Engineer: The site on this bacterial DUF4911 domain-containing protein combines a strand's backbone groups, greasy side chains from strands and helices, and a few positive charges. A binder has to bury the hydrophobic surface without stranding the polar groups. Ours is a nanobody, and both chains are numbered sequentially.

Target: MNDENFLNLFFLIAPERFHFLKFIIEGYDNLGVVSSFNSDRGIVKIRCGGESFYELMELITELAPQIKHTLYGN

Starting nanobody: DVQLVESGGGLVQPGGSLRLSCAASGRTFSTYAMGWFRQAPGKAREFVVAIPSDASPDDAVSLEGRFTISRDNAKNTVYLQINSLRPEDTAVYYCASITSDELILYNLPESYDYWGQGTLVTVSS

Analyst: Every structure and outcome here is computed by prediction, not measured. The binder's CDR3 loop starts out paired with the target's strand, its Ile104 and Tyr106 making backbone hydrogen bonds to target Leu12 and Phe10. CDR2 meets target Asn38 and Arg41, and CDR1 lies against target Leu71 and Tyr72.

Engineer: Would Tyr32→Met/Ala55→Asp/Asn107→Leu hurt the binder's grip on the target?

Analyst: Yes, predicted binding weakens severely, and no reliable complex emerges. Tyr32 originally rests on target Leu71 and Tyr72, Ala55 on target Arg41, and Asn107 hydrogen-bonds to the backbone of target Asn8 and Phe10. Leucine's side chain cannot make such bonds, a plausible cause, though any of the substitutions could contribute.

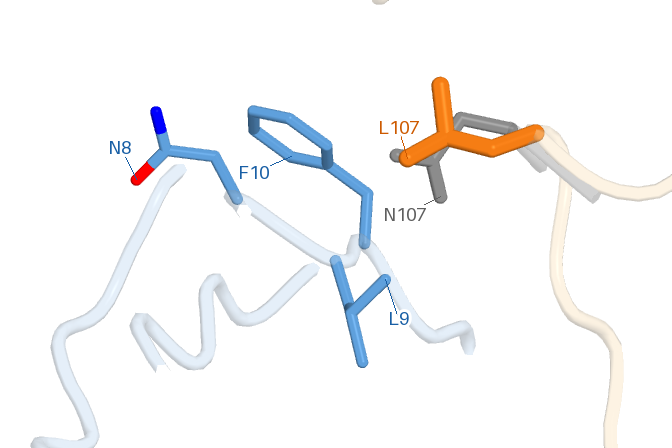
Asn107→Leu beside target Asn8, Leu9 and Phe10, with the old side chain gray, the new one orange and the target's residues blue. The close-ups each come from a single predicted structure, whose polar contacts are dashed; the description keeps to bonds found in a majority of the models.

Engineer: Does Leu103→Ile/Leu105→Phe/Leu108→Pro raise, lower or preserve binding?

Analyst: It lowers predicted binding sharply, leaving the pose uncertain. The original leucines cover hydrophobic target residues, including Phe11, Met57 and Phe53. The replacements are also nonpolar, so shape or proline's backbone restriction may be the trouble, but their effects can't be separated.

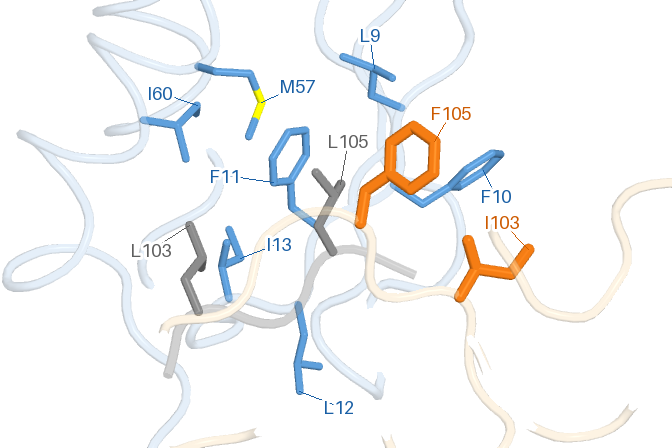
Leu105→Phe and Leu103→Ile near target Phe11, Met57 and Ile60.

Engineer: Should I expect Tyr106→Phe/Asn107→Leu to leave binding intact, or change it?

Analyst: Expect a large change for the worse, with no dependable placement. Phenylalanine keeps the ring that Tyr106 lays against target Phe10, Phe11, Leu12 and Ile43. Suspicion therefore falls more on the repeated removal of Asn107's hydrogen-bonding amide.

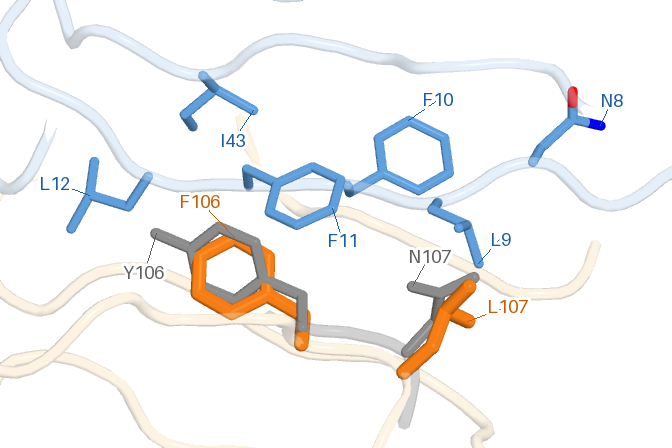
Tyr106→Phe and Asn107→Leu along target Asn8 through Leu12, with Ile43.

Engineer: Should Leu105→Glu/Asn107→Met be avoided?

Analyst: Yes, predicted binding drops steeply, and the binder finds no convincing position. Glutamate brings a charge to where Leu105 sits among target Leu9, Phe10, Phe11 and Met57, and methionine lacks Asn107's amide. Either could be costly, so the starting sequence remains our base.

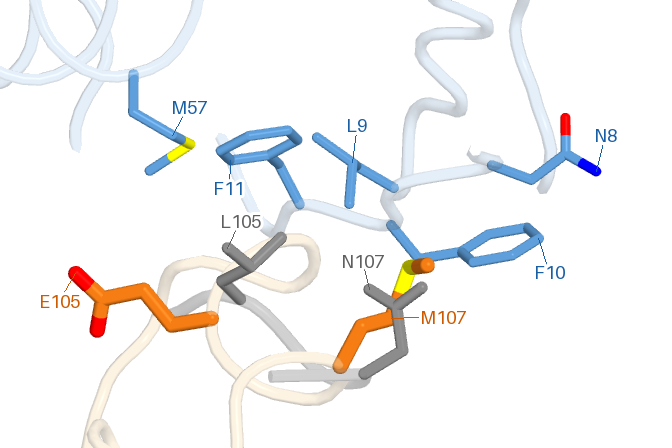
Asn107→Met and Leu105→Glu laid onto the earlier pose, near target Asn8, Phe10 and Met57.

Engineer: How does Tyr32→Glu/Glu102→Asp/Leu108→Met affect recognition of the target?

Analyst: Predicted recognition improves, making this the best design so far, and all three substitutions carry forward. Met108 keeps leucine's contact with target Phe53 and adds Leu9, perhaps because its flexible chain fits both. Glu32 gives up tyrosine's packing, while position 102 still only grazes target Lys68. The backbone hydrogen bond to target Arg41 passes from binder Asp54 to Ser53. No single substitution can claim the gain.

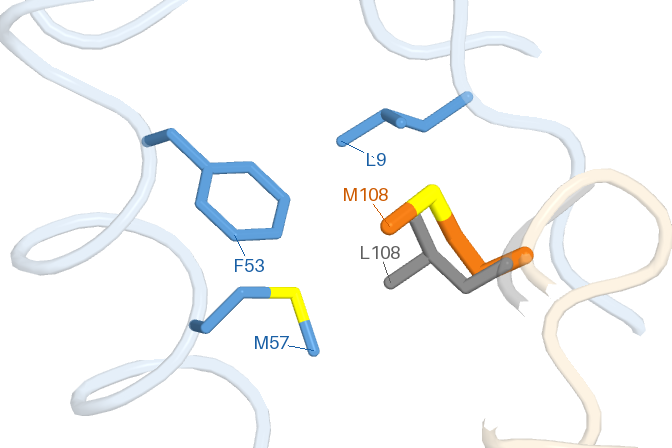
Leu108→Met beside target Leu9, Phe53 and Met57.

Engineer: Would Asp59→Gln weaken the grip?

Analyst: Yes, the predicted loss is large. Binder Asp59 forms a salt bridge with target Arg41 and a hydrogen bond with Asn38, whereas neutral glutamine merely leans on Arg41. Binder Leu103 gains target Ile60, but Met108 loses target Phe53. This version of the interface seems to depend on aspartate's polar bonds.

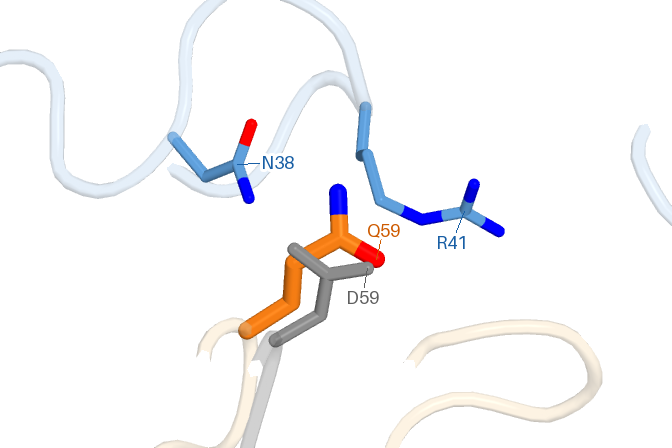
Asp59→Gln beside target Asn38 and Arg41.

Engineer: Indicate whether Ser53→Ile/Tyr106→Pro raises, lowers or preserves binding.

Analyst: It lowers it drastically in the prediction, with no trustworthy pose. Ser53 had a backbone hydrogen bond to target Arg41, and Tyr106 one to target Phe10. Proline has no backbone NH and suits strands poorly, so it may disrupt the pairing, though isoleucine could also contribute.

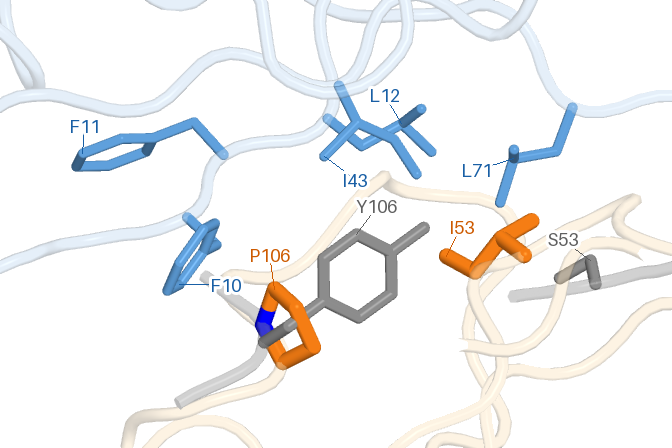
Tyr106→Pro and Ser53→Ile laid onto the earlier pose, near target Phe10, Leu12 and Leu71.

Engineer: Would Ser53→Ile alone leave binding intact, or change it?

Analyst: Predicted binding changes greatly, for the worse. Ile53 settles against target Tyr72, and the backbone bond to target Arg41 disappears. Isoleucine has the same backbone groups as serine, so its bulk may be shifting a loop that currently relies on that bond.

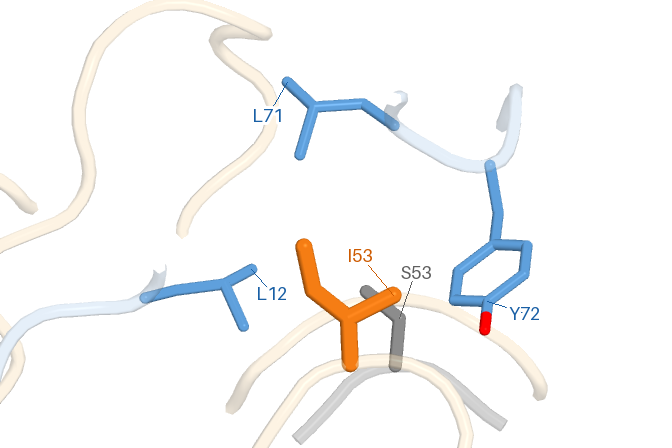
Ser53→Ile near target Leu12, Leu71 and Tyr72.

Engineer: Is Tyr106→Leu one to avoid?

Analyst: No, it boosts predicted binding and joins the best design so far. Leucine keeps the backbone bond to target Phe10 and the packing on Phe10 and Ile43, while letting go of Leu12. The bond to target Arg41 returns from binder Ser53 to Asp54, Leu103 trades target Ile67 for Ile60, and Asp101 loses its backbone bond to target Lys68. A smaller hydrophobic side chain may let the loops settle more comfortably.

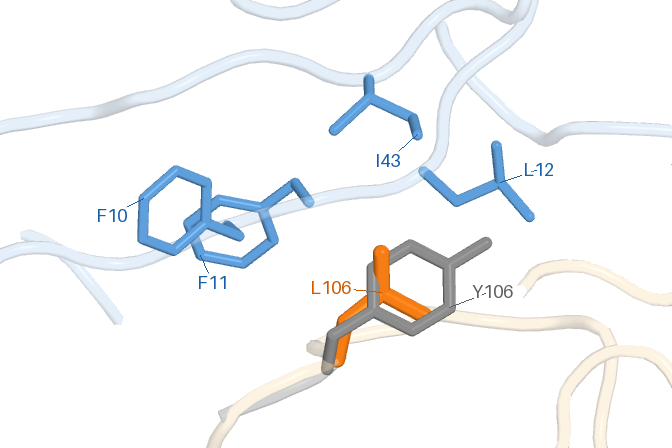
Tyr106→Leu among target Phe10, Phe11, Leu12 and Ile43.

Engineer: What does Leu105→Phe do to recognition?

Analyst: Predicted recognition looks essentially the same, so leucine stays. The ring keeps target Leu9, Phe11 and Met57 and reaches Ile60, but both it and binder Leu106 lose their packing on target Phe10. Extra bulk apparently fits without adding anything overall.

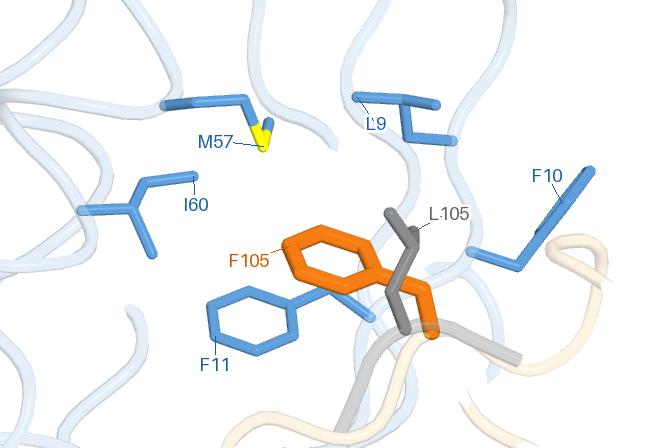
Leu105→Phe among target Leu9, Phe10, Phe11, Met57 and Ile60.

Engineer: Would Phe29→Leu/Met108→Trp hurt the grip?

Analyst: Yes, binding is predicted to weaken. Trp108 retains target Phe53 but loses Leu9, and Leu29 loses phenylalanine's faint touch on target Tyr72. A rigid indole may fit less well than methionine, though the change at position 29 could matter too.

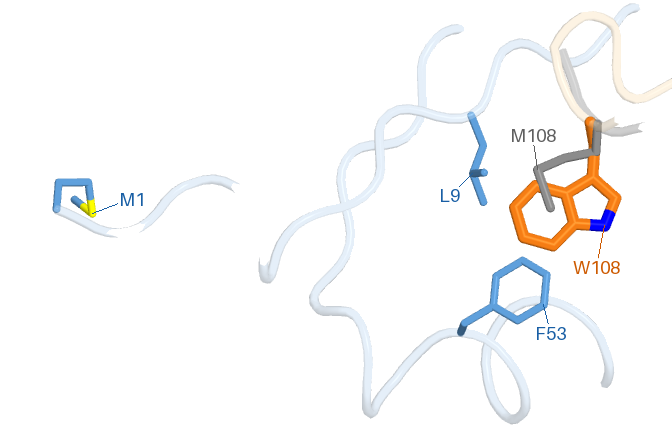
Met108→Trp near target Met1, Leu9 and Phe53.

Engineer: Does Thr31→Ser/Asp101→Arg/Asp102→Tyr raise, lower or preserve binding?

Analyst: It roughly preserves predicted binding and isn't carried forward. Asp101 has a salt bridge with target Lys68 in the best design so far, and arginine forfeits it. Tyr102, replacing a residue that only skims target Ala64, packs against Pro65 and Lys68, which may compensate. Position 31 brushes target Leu71 either way.

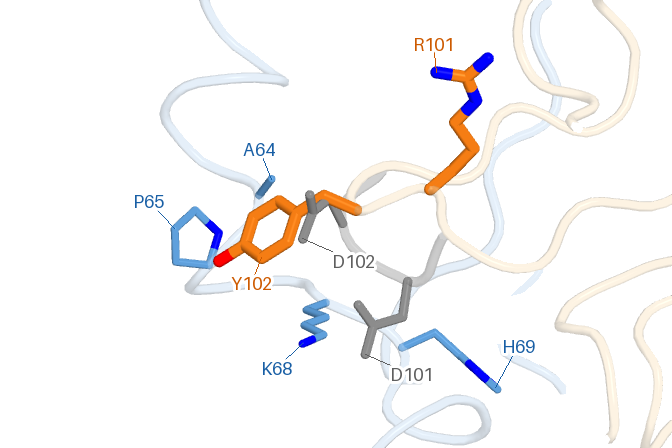
Asp102→Tyr and Asp101→Arg near target Ala64, Pro65, Lys68 and His69.

Engineer: Should I expect binding to stay intact with Asp59→Pro/Asn107→Gly?

Analyst: No, expect it to become far worse, with no credible docking. The pair removes the side chains that bond to target Asn38 and Arg41 and to the backbone of target Asn8 and Phe10. Proline's stiffness and glycine's flexibility could also unsettle both loops.

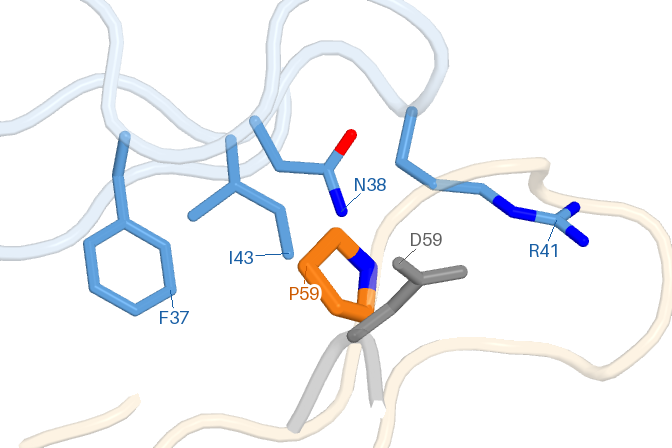
Asp59→Pro laid onto the earlier pose, near target Phe37, Asn38, Arg41 and Ile43.

Engineer: Should Glu32→Asp be avoided?

Analyst: Yes, predicted binding drops. Glu32 rests against target Leu71 in the best design so far, and aspartate makes no lasting contact. The charge is unchanged, so the likely cost is the reach lost with one methylene group.

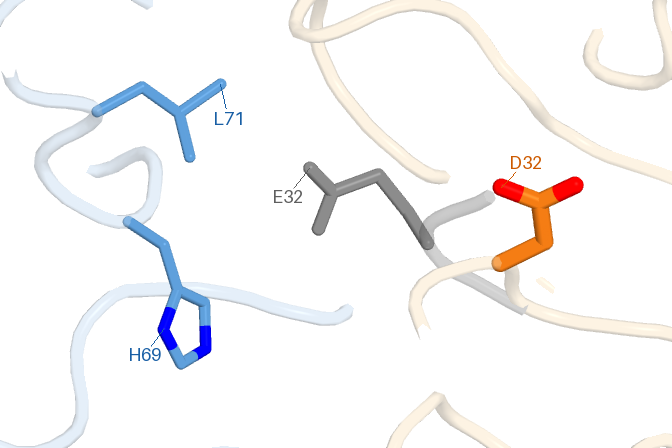
Glu32→Asp near target His69 and Leu71.

Engineer: Help me understand the effect of Asp101→Leu/Asp102→Tyr/Leu103→Met on recognition.

Analyst: Predicted recognition suffers heavily. Leu101 replaces the salt bridge to target Lys68 with glancing contacts, and this time Tyr102 finds no stable partner. Met103 touches target Phe11 and Ile60, as leucine does. Losing the charge pair with nothing in return may explain part of the drop.

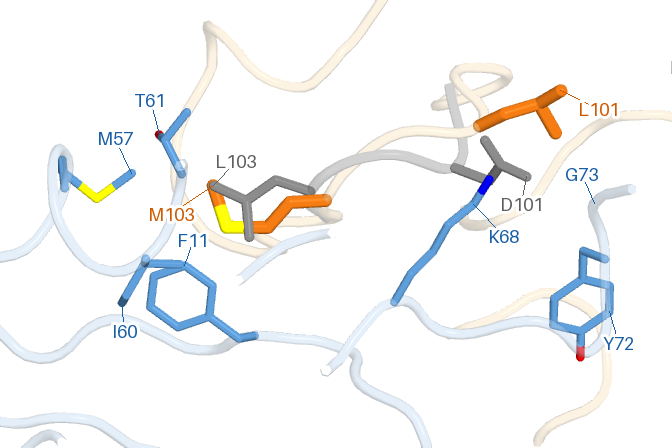
Leu103→Met and Asp101→Leu near target Phe11, Ile60, Lys68 and Tyr72.

Engineer: Would Asp59→Tyr/Asn107→Met loosen the binder's hold?

Analyst: Yes, predicted binding is much weaker, and the binder docks differently. Tyr59 leaves target Asn38 and Arg41 to pair with the backbone of Asn8 and Phe10, formerly binder Asn107's partners. Met107 only brushes target Leu12 and Tyr72. The original polar side chains probably help set the binder's orientation.

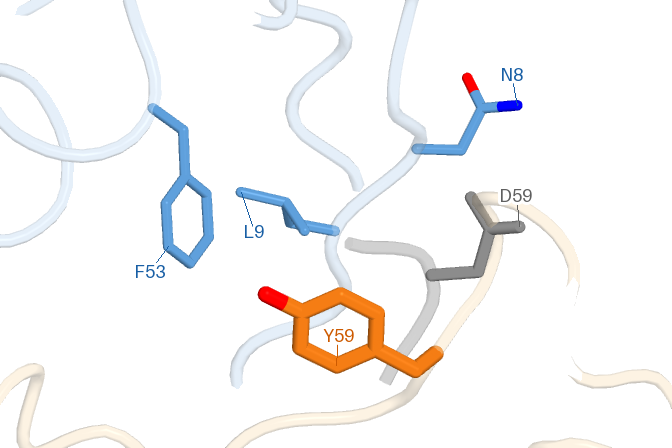
Asp59→Tyr near target Asn8, Leu9 and Phe53, with the old binder laid onto the new pose.

Engineer: Indicate whether Ser53→Ile/Leu105→Ala raises, lowers or preserves binding.

Analyst: It raises predicted binding, and both substitutions enter the best design so far. Ala105 keeps only target Phe11, shedding Leu9, Phe10 and Met57, and Ile53 loses serine's light touch on target Leu71. Those contacts don't explain the gain. Isoleucine may be tolerated now because binder Asp54 has taken over the bond to target Arg41, but neither substitution is tested alone in this background.

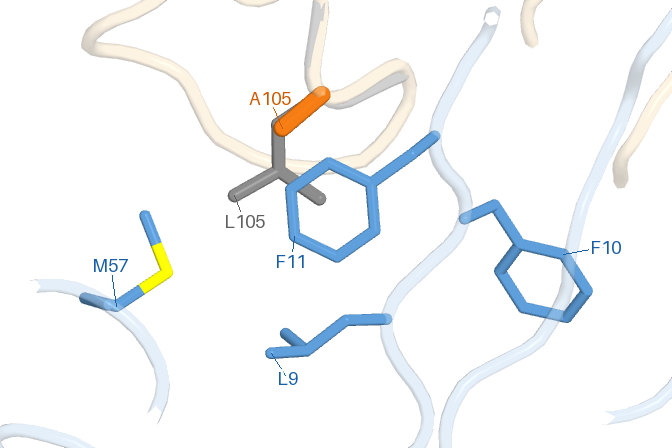
Leu105→Ala beside target Leu9, Phe10, Phe11 and Met57.

Engineer: Should I expect Ser56→Glu/Leu103→Met to leave binding intact, or change it?

Analyst: Expect a steep change for the worse. Met103 adds target Ala64, Ile67 and Lys68 to leucine's Phe11 and Ile60. Glu56 grazes target Arg41, where serine had no settled contact, while binder Asp59 stops packing on that arginine. A disturbance there or a poor methionine fit could be responsible; wider contact need not mean a better interface.

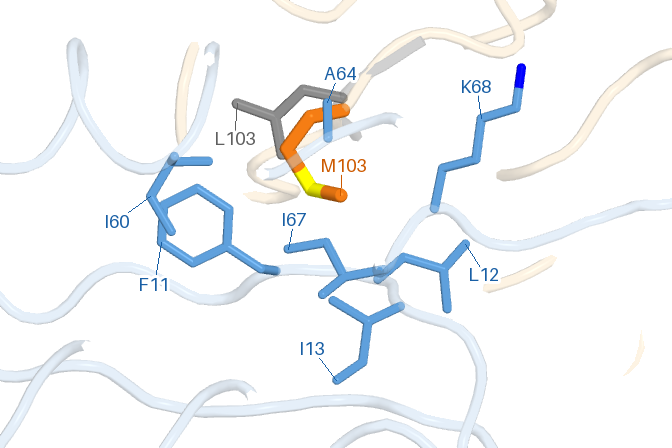
Leu103→Met among target Phe11, Ile60, Ala64, Ile67 and Lys68.

Engineer: Should Ser30→Leu/Asp54→Asn/Asp59→Gln be avoided?

Analyst: Not necessarily; it's predicted to be about neutral and isn't adopted. Position 30 stays clear of the target. Asn54 loses the backbone bond to target Arg41, and Gln59 packs on target Asn38 and Arg41 without aspartate's hydrogen bond. Asp59's salt bridge is already absent from the best design so far, which may be why glutamine is tolerated here, though its companions could also help.

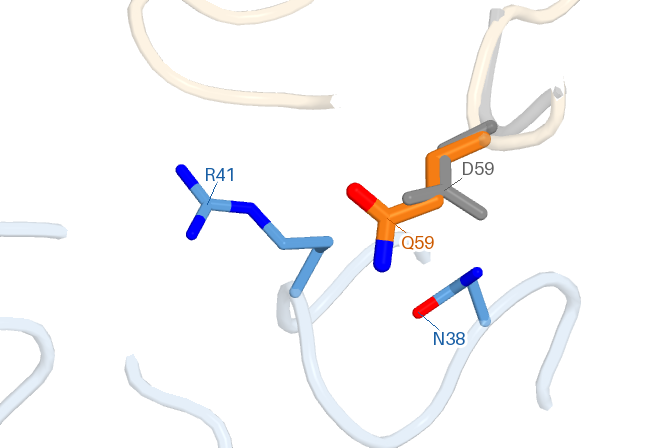
Asp59→Gln next to target Asn38 and Arg41.

Engineer: Which design is best overall?

Analyst: The one carrying Tyr32→Glu/Ser53→Ile/Glu102→Asp/Leu105→Ala/Tyr106→Leu/Leu108→Met. It is predicted to bind far better than the starting nanobody, with a confidently modelled interface.

Final nanobody: DVQLVESGGGLVQPGGSLRLSCAASGRTFSTEAMGWFRQAPGKAREFVVAIPIDASPDDAVSLEGRFTISRDNAKNTVYLQINSLRPEDTAVYYCASITSDDLIALNMPESYDYWGQGTLVTVSS

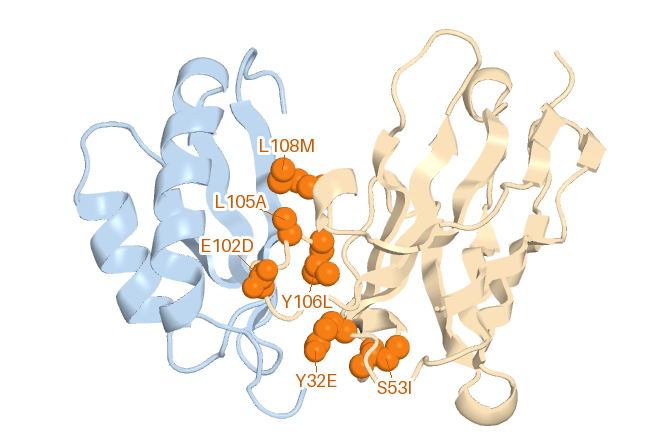
The whole final complex, with the target pale blue, the binder pale orange and side chains that differ from the start as orange spheres.

Engineer: What does this target want from a binder?

Analyst: The predictions favor a CDR3 paired with the target's strand through the backbones of binder Ile104 and Leu106, with Asn107's amide bonding alongside. Every design replacing Asn107 fares far worse, although each has other substitutions too. Around that pairing they favor moderately sized hydrophobic side chains on the binder: Leu103 on target Phe11 and Ile60, Leu106 on Ile43, and Met108 on Leu9, Phe53 and Met57. Position 105 can be as small as alanine. Binder Pro52 and framework Val61 also cover target Ile43.

At the edges, they favor glutamate over aspartate at binder position 32, with Asp59 facing target Asn38 and Arg41 and Asp101 facing target Lys68, though each of these aspartates is replaceable in some combination. Be wary of proline substitutions in the contact loops, a charge at 105, methionine at 103 and tryptophan at 108, all seen only in combinations predicted to bind worse. At positions 53 and 59, judge a side chain together with the rest of the sequence.